User: A lone arginine stands out in an otherwise acidic and largely hydrophobic site on my target, a lipoyl-binding domain-containing protein from an Alphaproteobacteria bacterium. How does a nanobody engage it?

Target: MVLTHGAARLALTVLPARFEPMLDHMPVAAEGAGADEITAPMPGQITRILVEVGDEVVEGQDVAIIEAMKMENVLSAEARGTVREVAVKIGDNLNVDDLILALDLAEDG

Starting nanobody: DVQLQASGGGSVQAGGSLRLSCVASQNVDNLNTLGWYRQVPGSQRERVALIYRDYKLYAGSVEGRFTISRDNAKNSIYLQMNNLKPEDSAVYYCRAQDGGIYWGQGTQVTVSS

Computed backbone of the complex, before any changes:
């Protein structure tokens, strides 16, 4: 058995020994779970959606525009994937962390 | 893979106009978002304009002076730059995204006072 003392950061990498039997049921990496969602980083209004369900996107690709404080903010995908859901429509007013898009992240293989 | 070829840069006097062109290797109406960016030495590239279908977005510093457009028949996008200022001097790049991000080669714009 080769394990790190690392924390569950759950974040996390470190696990106490008594949780090791549960690893088979937990995702190997919690990292990237937030990368499958694009959420509002600030309160604002959706002014444009640049993708549709089924579109492929890559990290850095512009996917939505939100107006906050009289300025348009272009939001980008944080990972490669396919758009699974567009949770908003043009004109919606959003609060921080409201879901805008969900992706099915690209898997190797 | 999308290939992009930008052209139309040059030298003009302040108040003048230039039109930049960018020709894509595939039909531009099959591309999601197209745009123009610019960069002065020592700075990051900044977005100048973006077009998505009929939606257009401009940087505040160029709004009212620059117009982005596309011509699907010529597989091209354009940036019409009017009332140019010395601050507009930069290398201009076109950008496309379609399941990836693709950049054109830069074209130099120099505006003298």
């Amino acid at each position: 058995m080769v394990l790190t003392h690392g924390a569950a950061r759950l974040a996390l990498t470190v696990l106490p020994a008594r949780f090791e039997p549960m690893l088979d049921h937990m995702p190997v990496a919690a990292e990237g779970a937030g990368a499958d969602e694009i959420t509002a980083p600030m309160p604002g209004q959706i002014t444009r959606i640049l993708v549709e369900v089924g579109d492929e996107v890559v990290e850095g690709q512009d996917v939505a525009i939100i107006e906050a404080m009289k300025m348009e903010n272009v939001l980008s995908a944080e990972a490669r994937g396919t758009v699974r859901e567009v949770a908003v429509k043009i004109g919606d007013n959003l609060n921080v962390d409201d879901l805008i898009l969900a992706l099915d992240l690209a898997e190797d293989g | 893979d999308v290939q992009l070829q930008a052209s139309g840069g040059g030298s003009v006097q302040a108040g003048g106009s230039l039109r930049l062109s960018c020709v894509a290797s595939q039909n531009v109406d099959n591309l999601n978002t197209l745009g123009w960016y610019r960069q002065v030495p020592g700075s990051q590239r900044e977005r100048v304009a973006l077009i998505y279908r009929d939606y257009k977005l401009y940087a505040g510093s160029v709004e009212g002076r620059f117009t982005i457009s596309r011509d699907n028949a010529k597989n091209s996008i354009y940036l019409q730059m009017n009332n140019l200022k010395p601050e507009d001097s930069a290398v201009y790049y076109c950008r496309a995204q379609d399941g990836g991000i693709y950049w054109g080669q830069g074209t130099q714009v120099t505006v003298s006072s």

Expert: The nanobody's CDR2 lies against that arginine, Arg48, while CDR3 meets the target loop from Val58 to Asp62. Numbering is sequential along each chain, not by an antibody scheme. Every structure and binding verdict here comes from computation, not experiment.

User: The first step is R95L/G99F, in CDR3. Arg95 forms a salt bridge with the target's Asp62 and a hydrogen bond to its Gly60 backbone; Gly99 grazes Glu56, Val58 and Gln61. What happens?

Expert: Predicted affinity decreases sharply, with no reliable binding arrangement. Lost polar contacts or crowding by phenylalanine could be responsible. The starting sequence remains the working design.

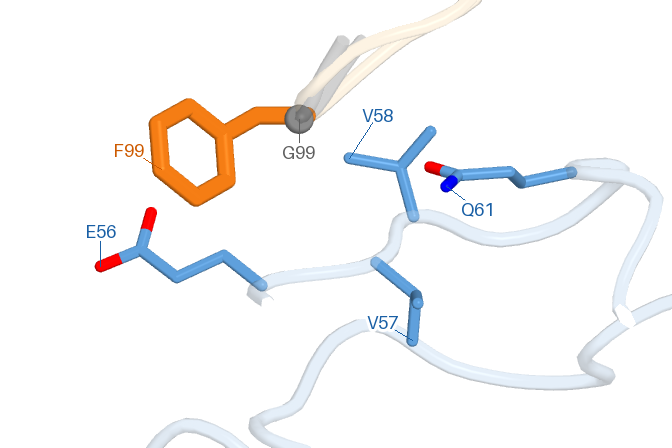
G99F overlaid on the earlier pose, with the old side chain gray, the new one orange, and target Glu56, Val58 and Gln61 blue. Only one of the repeated predictions is pictured each time, with dashes for its possible hydrogen bonds; a bond that most other predictions lack is treated as absent in the text.

User: What about changing that arginine alone, with R95H?

Expert: This is predicted to be advantageous and joins the working design. His95 keeps no steady contact with the target, so the contacts don't explain the gain, but the salt bridge appears dispensable.

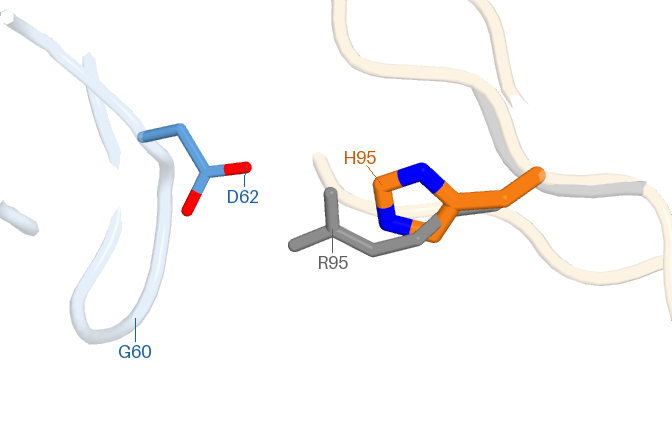
R95H beside target Gly60 and Asp62.

User: In CDR2, Tyr55 rests against the target's Arg48 and Ile65, and Leu57 against Glu72. How does Y55Q/L57Y fare?

Expert: It is predicted to be very damaging and is dropped. The nanobody's placement becomes uncertain, perhaps from losing one ring or crowding in another; the edits can't be separated.

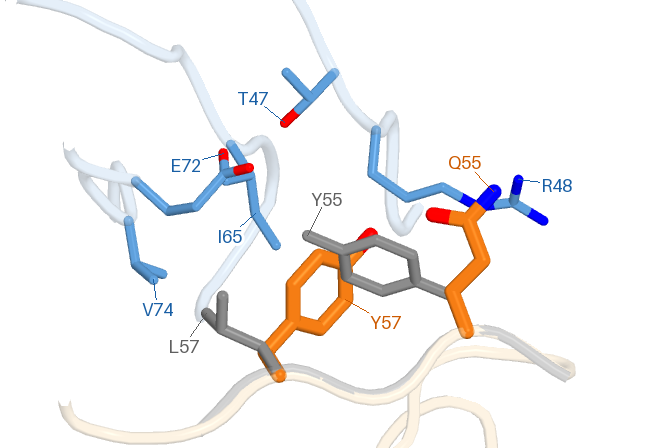
Y55Q/L57Y overlaid on the earlier pose near target Arg48, Ile65 and Glu72.

User: And G99H, at the glycine skimming the target's Glu56, Val58 and Gln61?

Expert: Predicted affinity is much lower, so glycine stays. Histidine does lean on Glu56, but a side chain here may keep CDR3 from settling close.

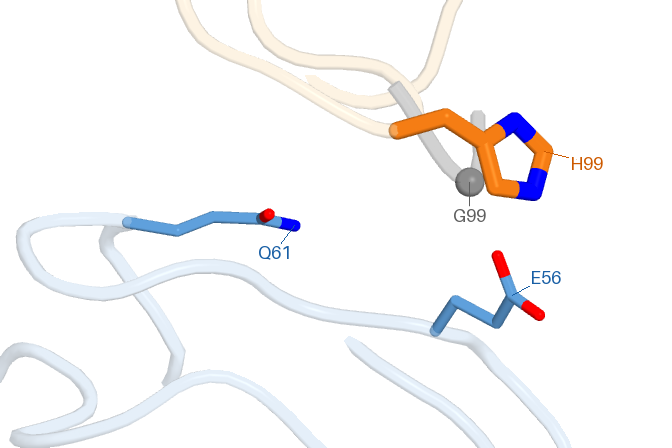
G99H with target Glu56 and Gln61.

User: Next is L57F/Q97S. Leu57 touches the target's Glu72, while Gln97 in CDR3 lies along Gln61 and Asp62, hydrogen bonding to the latter's backbone.

Expert: The pair is predicted to be very harmful and is discarded. No convincing complex emerges. Phenylalanine may be too bulky, serine too short, or both.

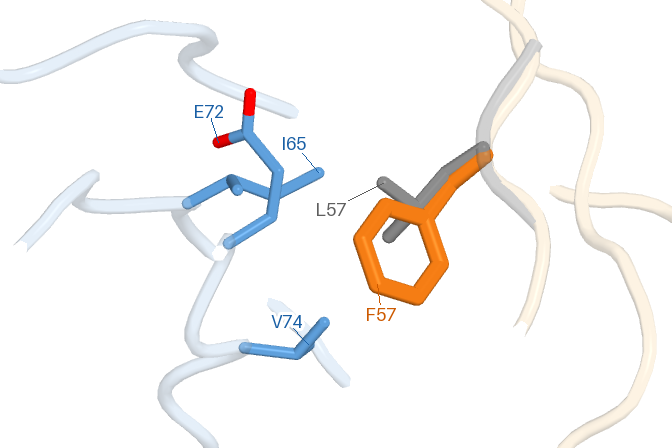
L57F overlaid on the earlier pose near target Ile65, Glu72 and Val74.

User: Suppose Gln97 keeps its length against the target's Gln61 and Asp62, with Q97E?

Expert: Predicted affinity decreases steeply, and the edit is left out. The binding mode is unresolved; negative charge beside Asp62 may be a liability in this design.

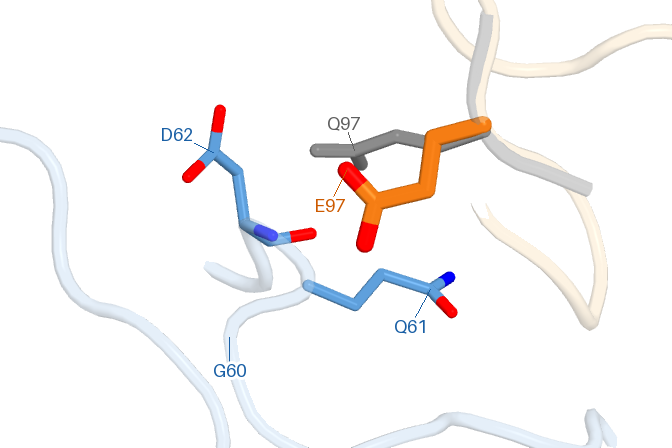
Q97E overlaid on the earlier pose near target Gly60, Gln61 and Asp62.

User: Thr33 in CDR1 only brushes the target's Leu50. What does T33Q do?

Expert: It is predicted to be severely damaging, so threonine remains. No dependable fit is found, possibly because the longer, polar glutamine suits the space beside leucine poorly.

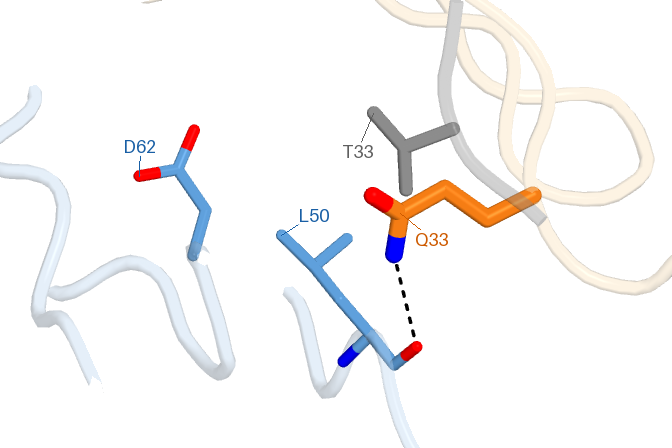
T33Q with target Leu50 and Asp62.

User: Ile101 in CDR3 covers the target's Val58, Gly60 and Gln61. What about I101E?

Expert: Predicted affinity is far lower, and isoleucine stays. The model cannot place this variant reliably. Glutamate probably sacrifices hydrophobic contact while bringing charge to an already acidic loop.

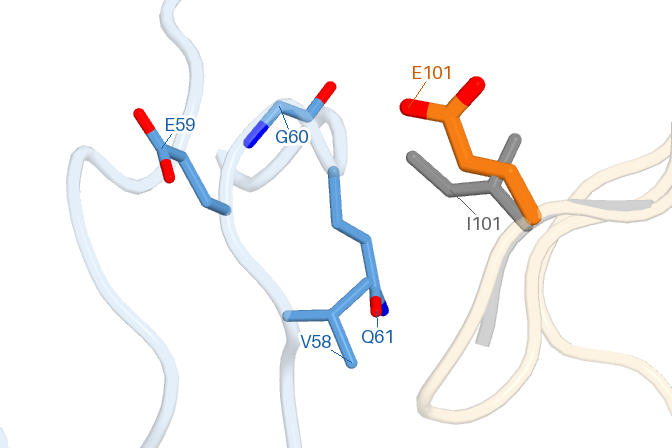
I101E overlaid on the earlier pose near target Val58, Glu59, Gly60 and Gln61.

User: Now Y52H/Q97E. Tyr52 in CDR2 sits against the target's Arg48 and Leu50, and Gln97 still meets Gln61 and Asp62.

Expert: Predicted affinity increases, and both edits enter the working design. His52 keeps the Leu50 contact and adds hydrogen bonds to Arg48 and the Leu50 backbone. Glu97 retains glutamine's contacts despite the like charge nearby, and the nanobody's Gly99 backbone now bonds to Gln61. Since Q97E alone is predicted to be harmful, the smaller, hydrogen-bonding histidine likely makes the difference.

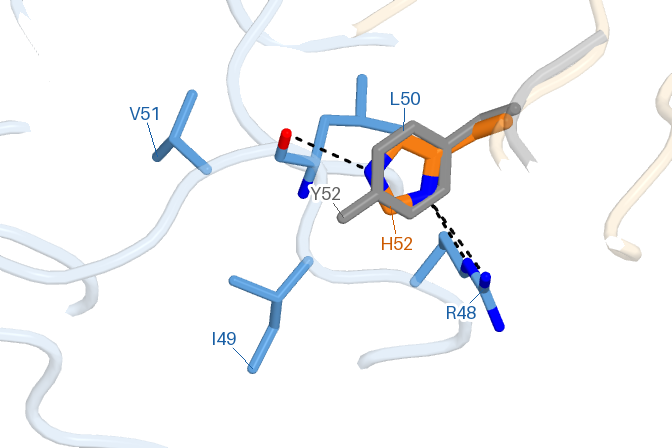
Y52H with target Arg48, Ile49, Leu50 and Val51.

User: Y55E puts an acid where tyrosine meets the target's Arg48 and Ile65. How does that go?

Expert: It is predicted to be very harmful and is not kept. Glutamate could in principle pair with arginine, but no trustworthy complex forms, suggesting charge cannot replace the ring's surface.

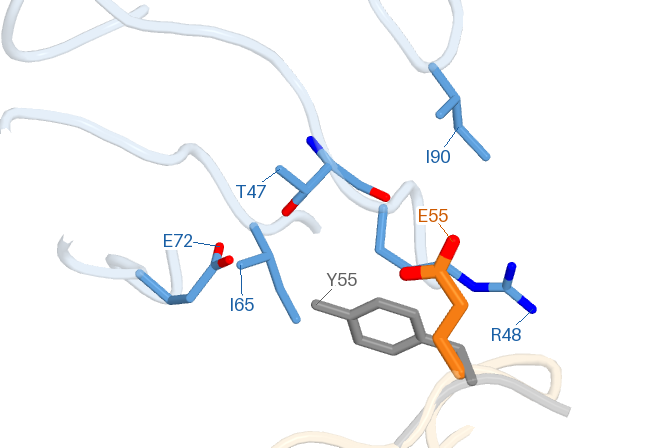
Y55E overlaid on the earlier pose near target Arg48, Ile65 and Glu72.

User: And a hydrophobic replacement against the same residues, Y55L?

Expert: Predicted affinity again decreases greatly, so tyrosine stays. With the placement uncertain here too, hydrophobicity alone seems insufficient; a flat ring may fit better along arginine.

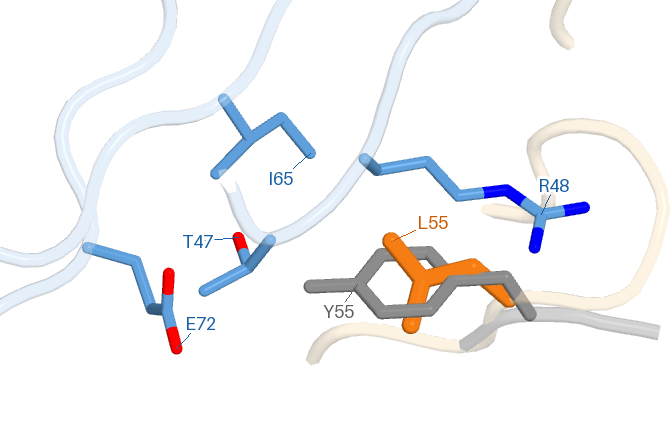
Y55L overlaid on the earlier pose near target Arg48, Ile65 and Glu72.

User: Glu97 touches the target's Gln61 and bonds to the Asp62 backbone, close to that residue's charge. What about E97S?

Expert: Predicted affinity is lower, and glutamate is retained. Serine still touches Gln61 but loses Asp62 altogether. Reach apparently matters more here than relieving repulsion.

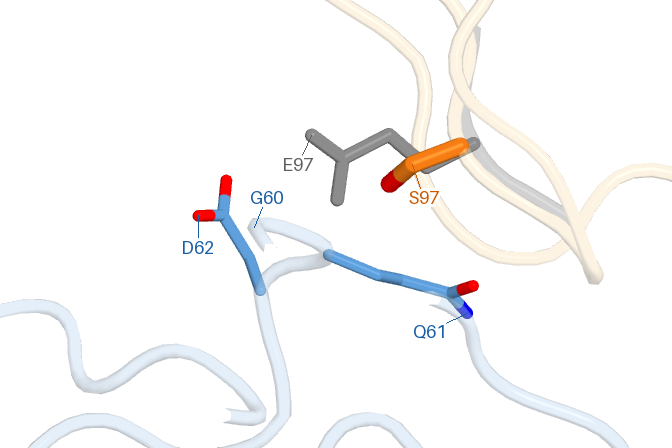
E97S with target Gly60, Gln61 and Asp62.

User: Its CDR3 neighbor Asp98 makes only glancing contact with the target's Gln61. What comes of D98G?

Expert: It is predicted to be helpful and is carried forward. Gly98 merely skims Glu56 and Gln61, but in CDR1, Asn32 gains hydrogen bonds to the target's Asp55 and Gln61, and Thr33 settles onto Leu50. Removing an acidic side chain may let the loops approach this acidic surface more closely.

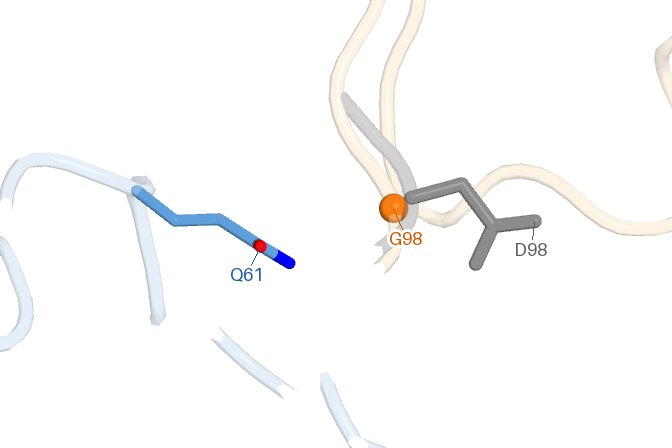
D98G beside target Gln61.

User: Asn32 now bonds to the target's Asp55, Gln61 and Leu50 backbone. What does N32Y do?

Expert: It is predicted to be highly damaging, so asparagine stays. Tyrosine rests on Asp55 without those hydrogen bonds, and the nanobody's Thr33 loses its hold on Leu50. The ring is probably too large for this polar spot.

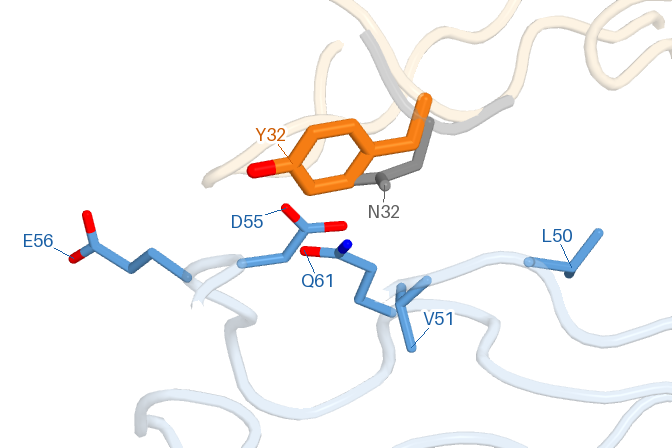
N32Y with target Leu50, Asp55 and Gln61.

User: And Y55G, removing the side chain that lies on the target's Arg48 and Ile65?

Expert: Predicted affinity is far lower, and the edit is set aside. No clear binding mode remains, consistent with the ring anchoring CDR2.

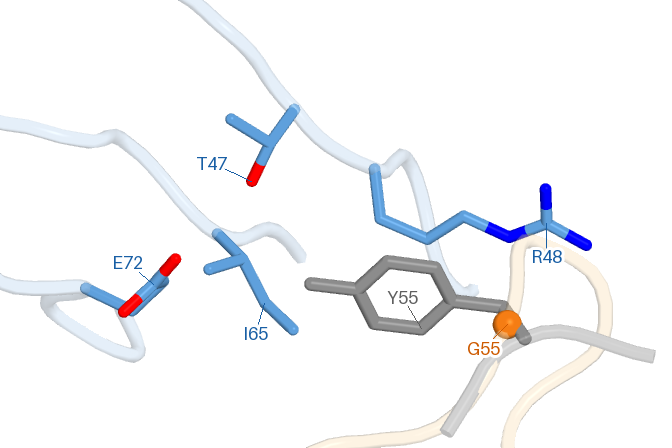
Y55G overlaid on the earlier pose near target Arg48, Ile65 and Glu72.

User: L57I changes only the branching of the residue touching the target's Glu72. Does that matter?

Expert: Predicted affinity decreases, so leucine remains. Isoleucine touches both Ile65 and Glu72, and the nanobody's Tyr55 gains hydrogen bonds to the target's Thr47 and Glu72. These added contacts leave the decline unexplained.

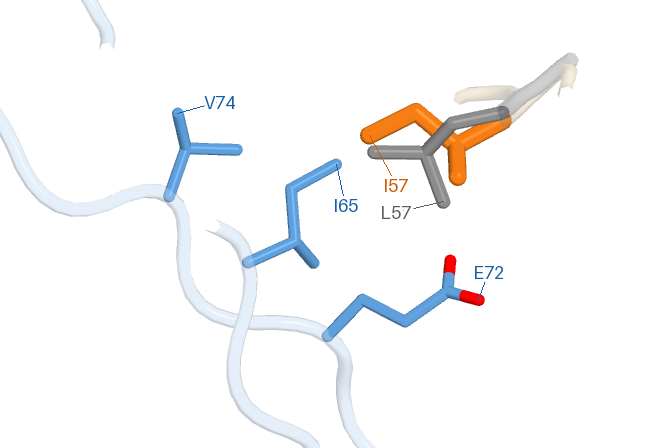
L57I with target Ile65, Glu72 and Val74.

User: His52 hydrogen bonds to the target's Arg48 and contacts Leu50. What about H52M?

Expert: This is predicted to be very harmful and is dropped. The complex is poorly defined, plausibly because methionine cannot supply histidine's side-chain hydrogen bonding.

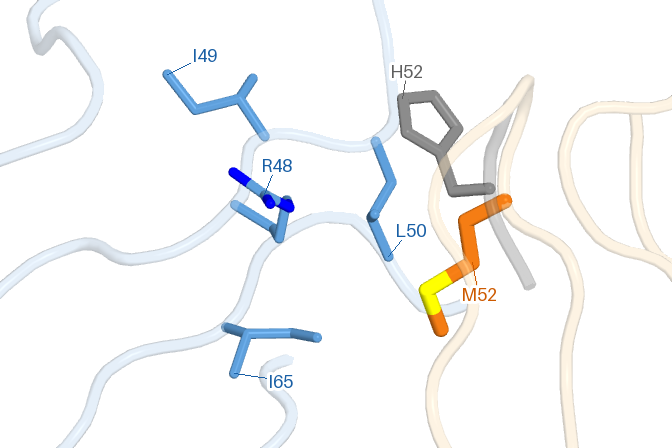
H52M overlaid on the earlier pose near target Arg48, Leu50 and Ile65.

User: H52Y/E97Q restores the original residues where histidine meets the target's Arg48 and Leu50, and glutamate meets Gln61 and Asp62. What follows?

Expert: Predicted affinity is much lower, so neither is adopted. Gln97 keeps glutamate's contacts, whereas Tyr52 touches Arg48 and Leu50 without hydrogen bonding, and the nanobody's Asp54 loses a salt bridge to Arg48. That points toward position 52, though both edits may contribute.

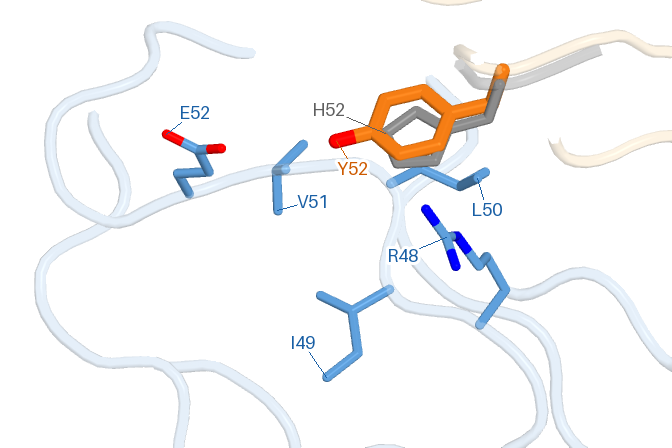
H52Y with target Arg48, Ile49 and Leu50.

User: And G98E, at the glycine lightly touching the target's Glu56 and Gln61?

Expert: It is predicted to be strongly damaging, and glycine stays. Glutamate only grazes Gln61, while the nanobody's Asn32 loses its bonds to Asp55 and Gln61, and Thr33 eases off Leu50. As with aspartate, bulk or negative charge here seems to hold CDR1 away.

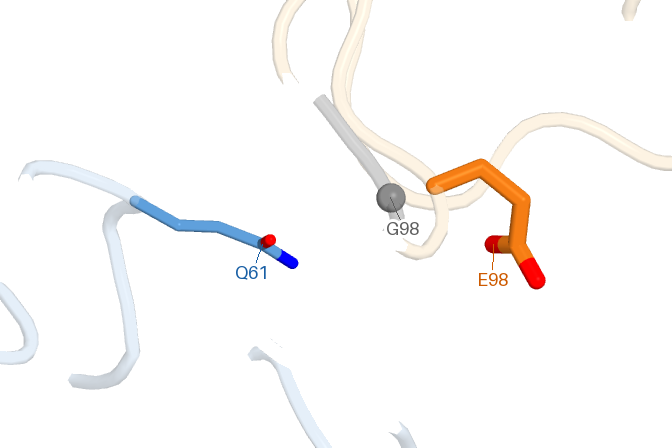
G98E beside target Gln61.

User: Which design comes out best overall?

Expert: The one carrying Y52H/R95H/Q97E/D98G. Its predicted affinity is far higher than the start's, and its interface is modelled with confidence.

Final nanobody: DVQLQASGGGSVQAGGSLRLSCVASQNVDNLNTLGWYRQVPGSQRERVALIHRDYKLYAGSVEGRFTISRDNAKNSIYLQMNNLKPEDSAVYYCHAEGGGIYWGQGTQVTVSS

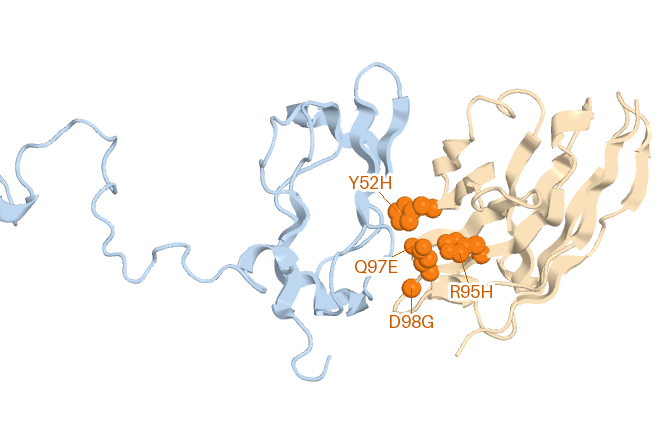
The whole final complex, target pale blue and nanobody pale orange, with side chains that differ from the start as orange spheres.

User: So what does this target want from a binder?

Expert: The predictions favor surrounding the target's Arg48 with a hydrogen-bonding histidine at nanobody position 52, a tyrosine ring at 55 and a salt bridge from Asp54. Leucine is preferred at 57, against Glu72. Compact Asn32 and Thr33 suit the target's surface around Leu50, Asp55 and Gln61. The nanobody's Arg47 and Arg53 pair with the target's Asp62 and Glu52 respectively, though no edit tests them.

In CDR3, the predictions favor histidine over arginine at 95, a polar side chain at 97 long enough to reach the Asp62 backbone, glycines at 98 and 99, and hydrophobic Ile101 over the target's Val58. They disfavor extra bulk at 32, 33 and 99, losing the ring at 55, and acids at 98 or 101. Glutamate at 97 is favored only in the company of His52.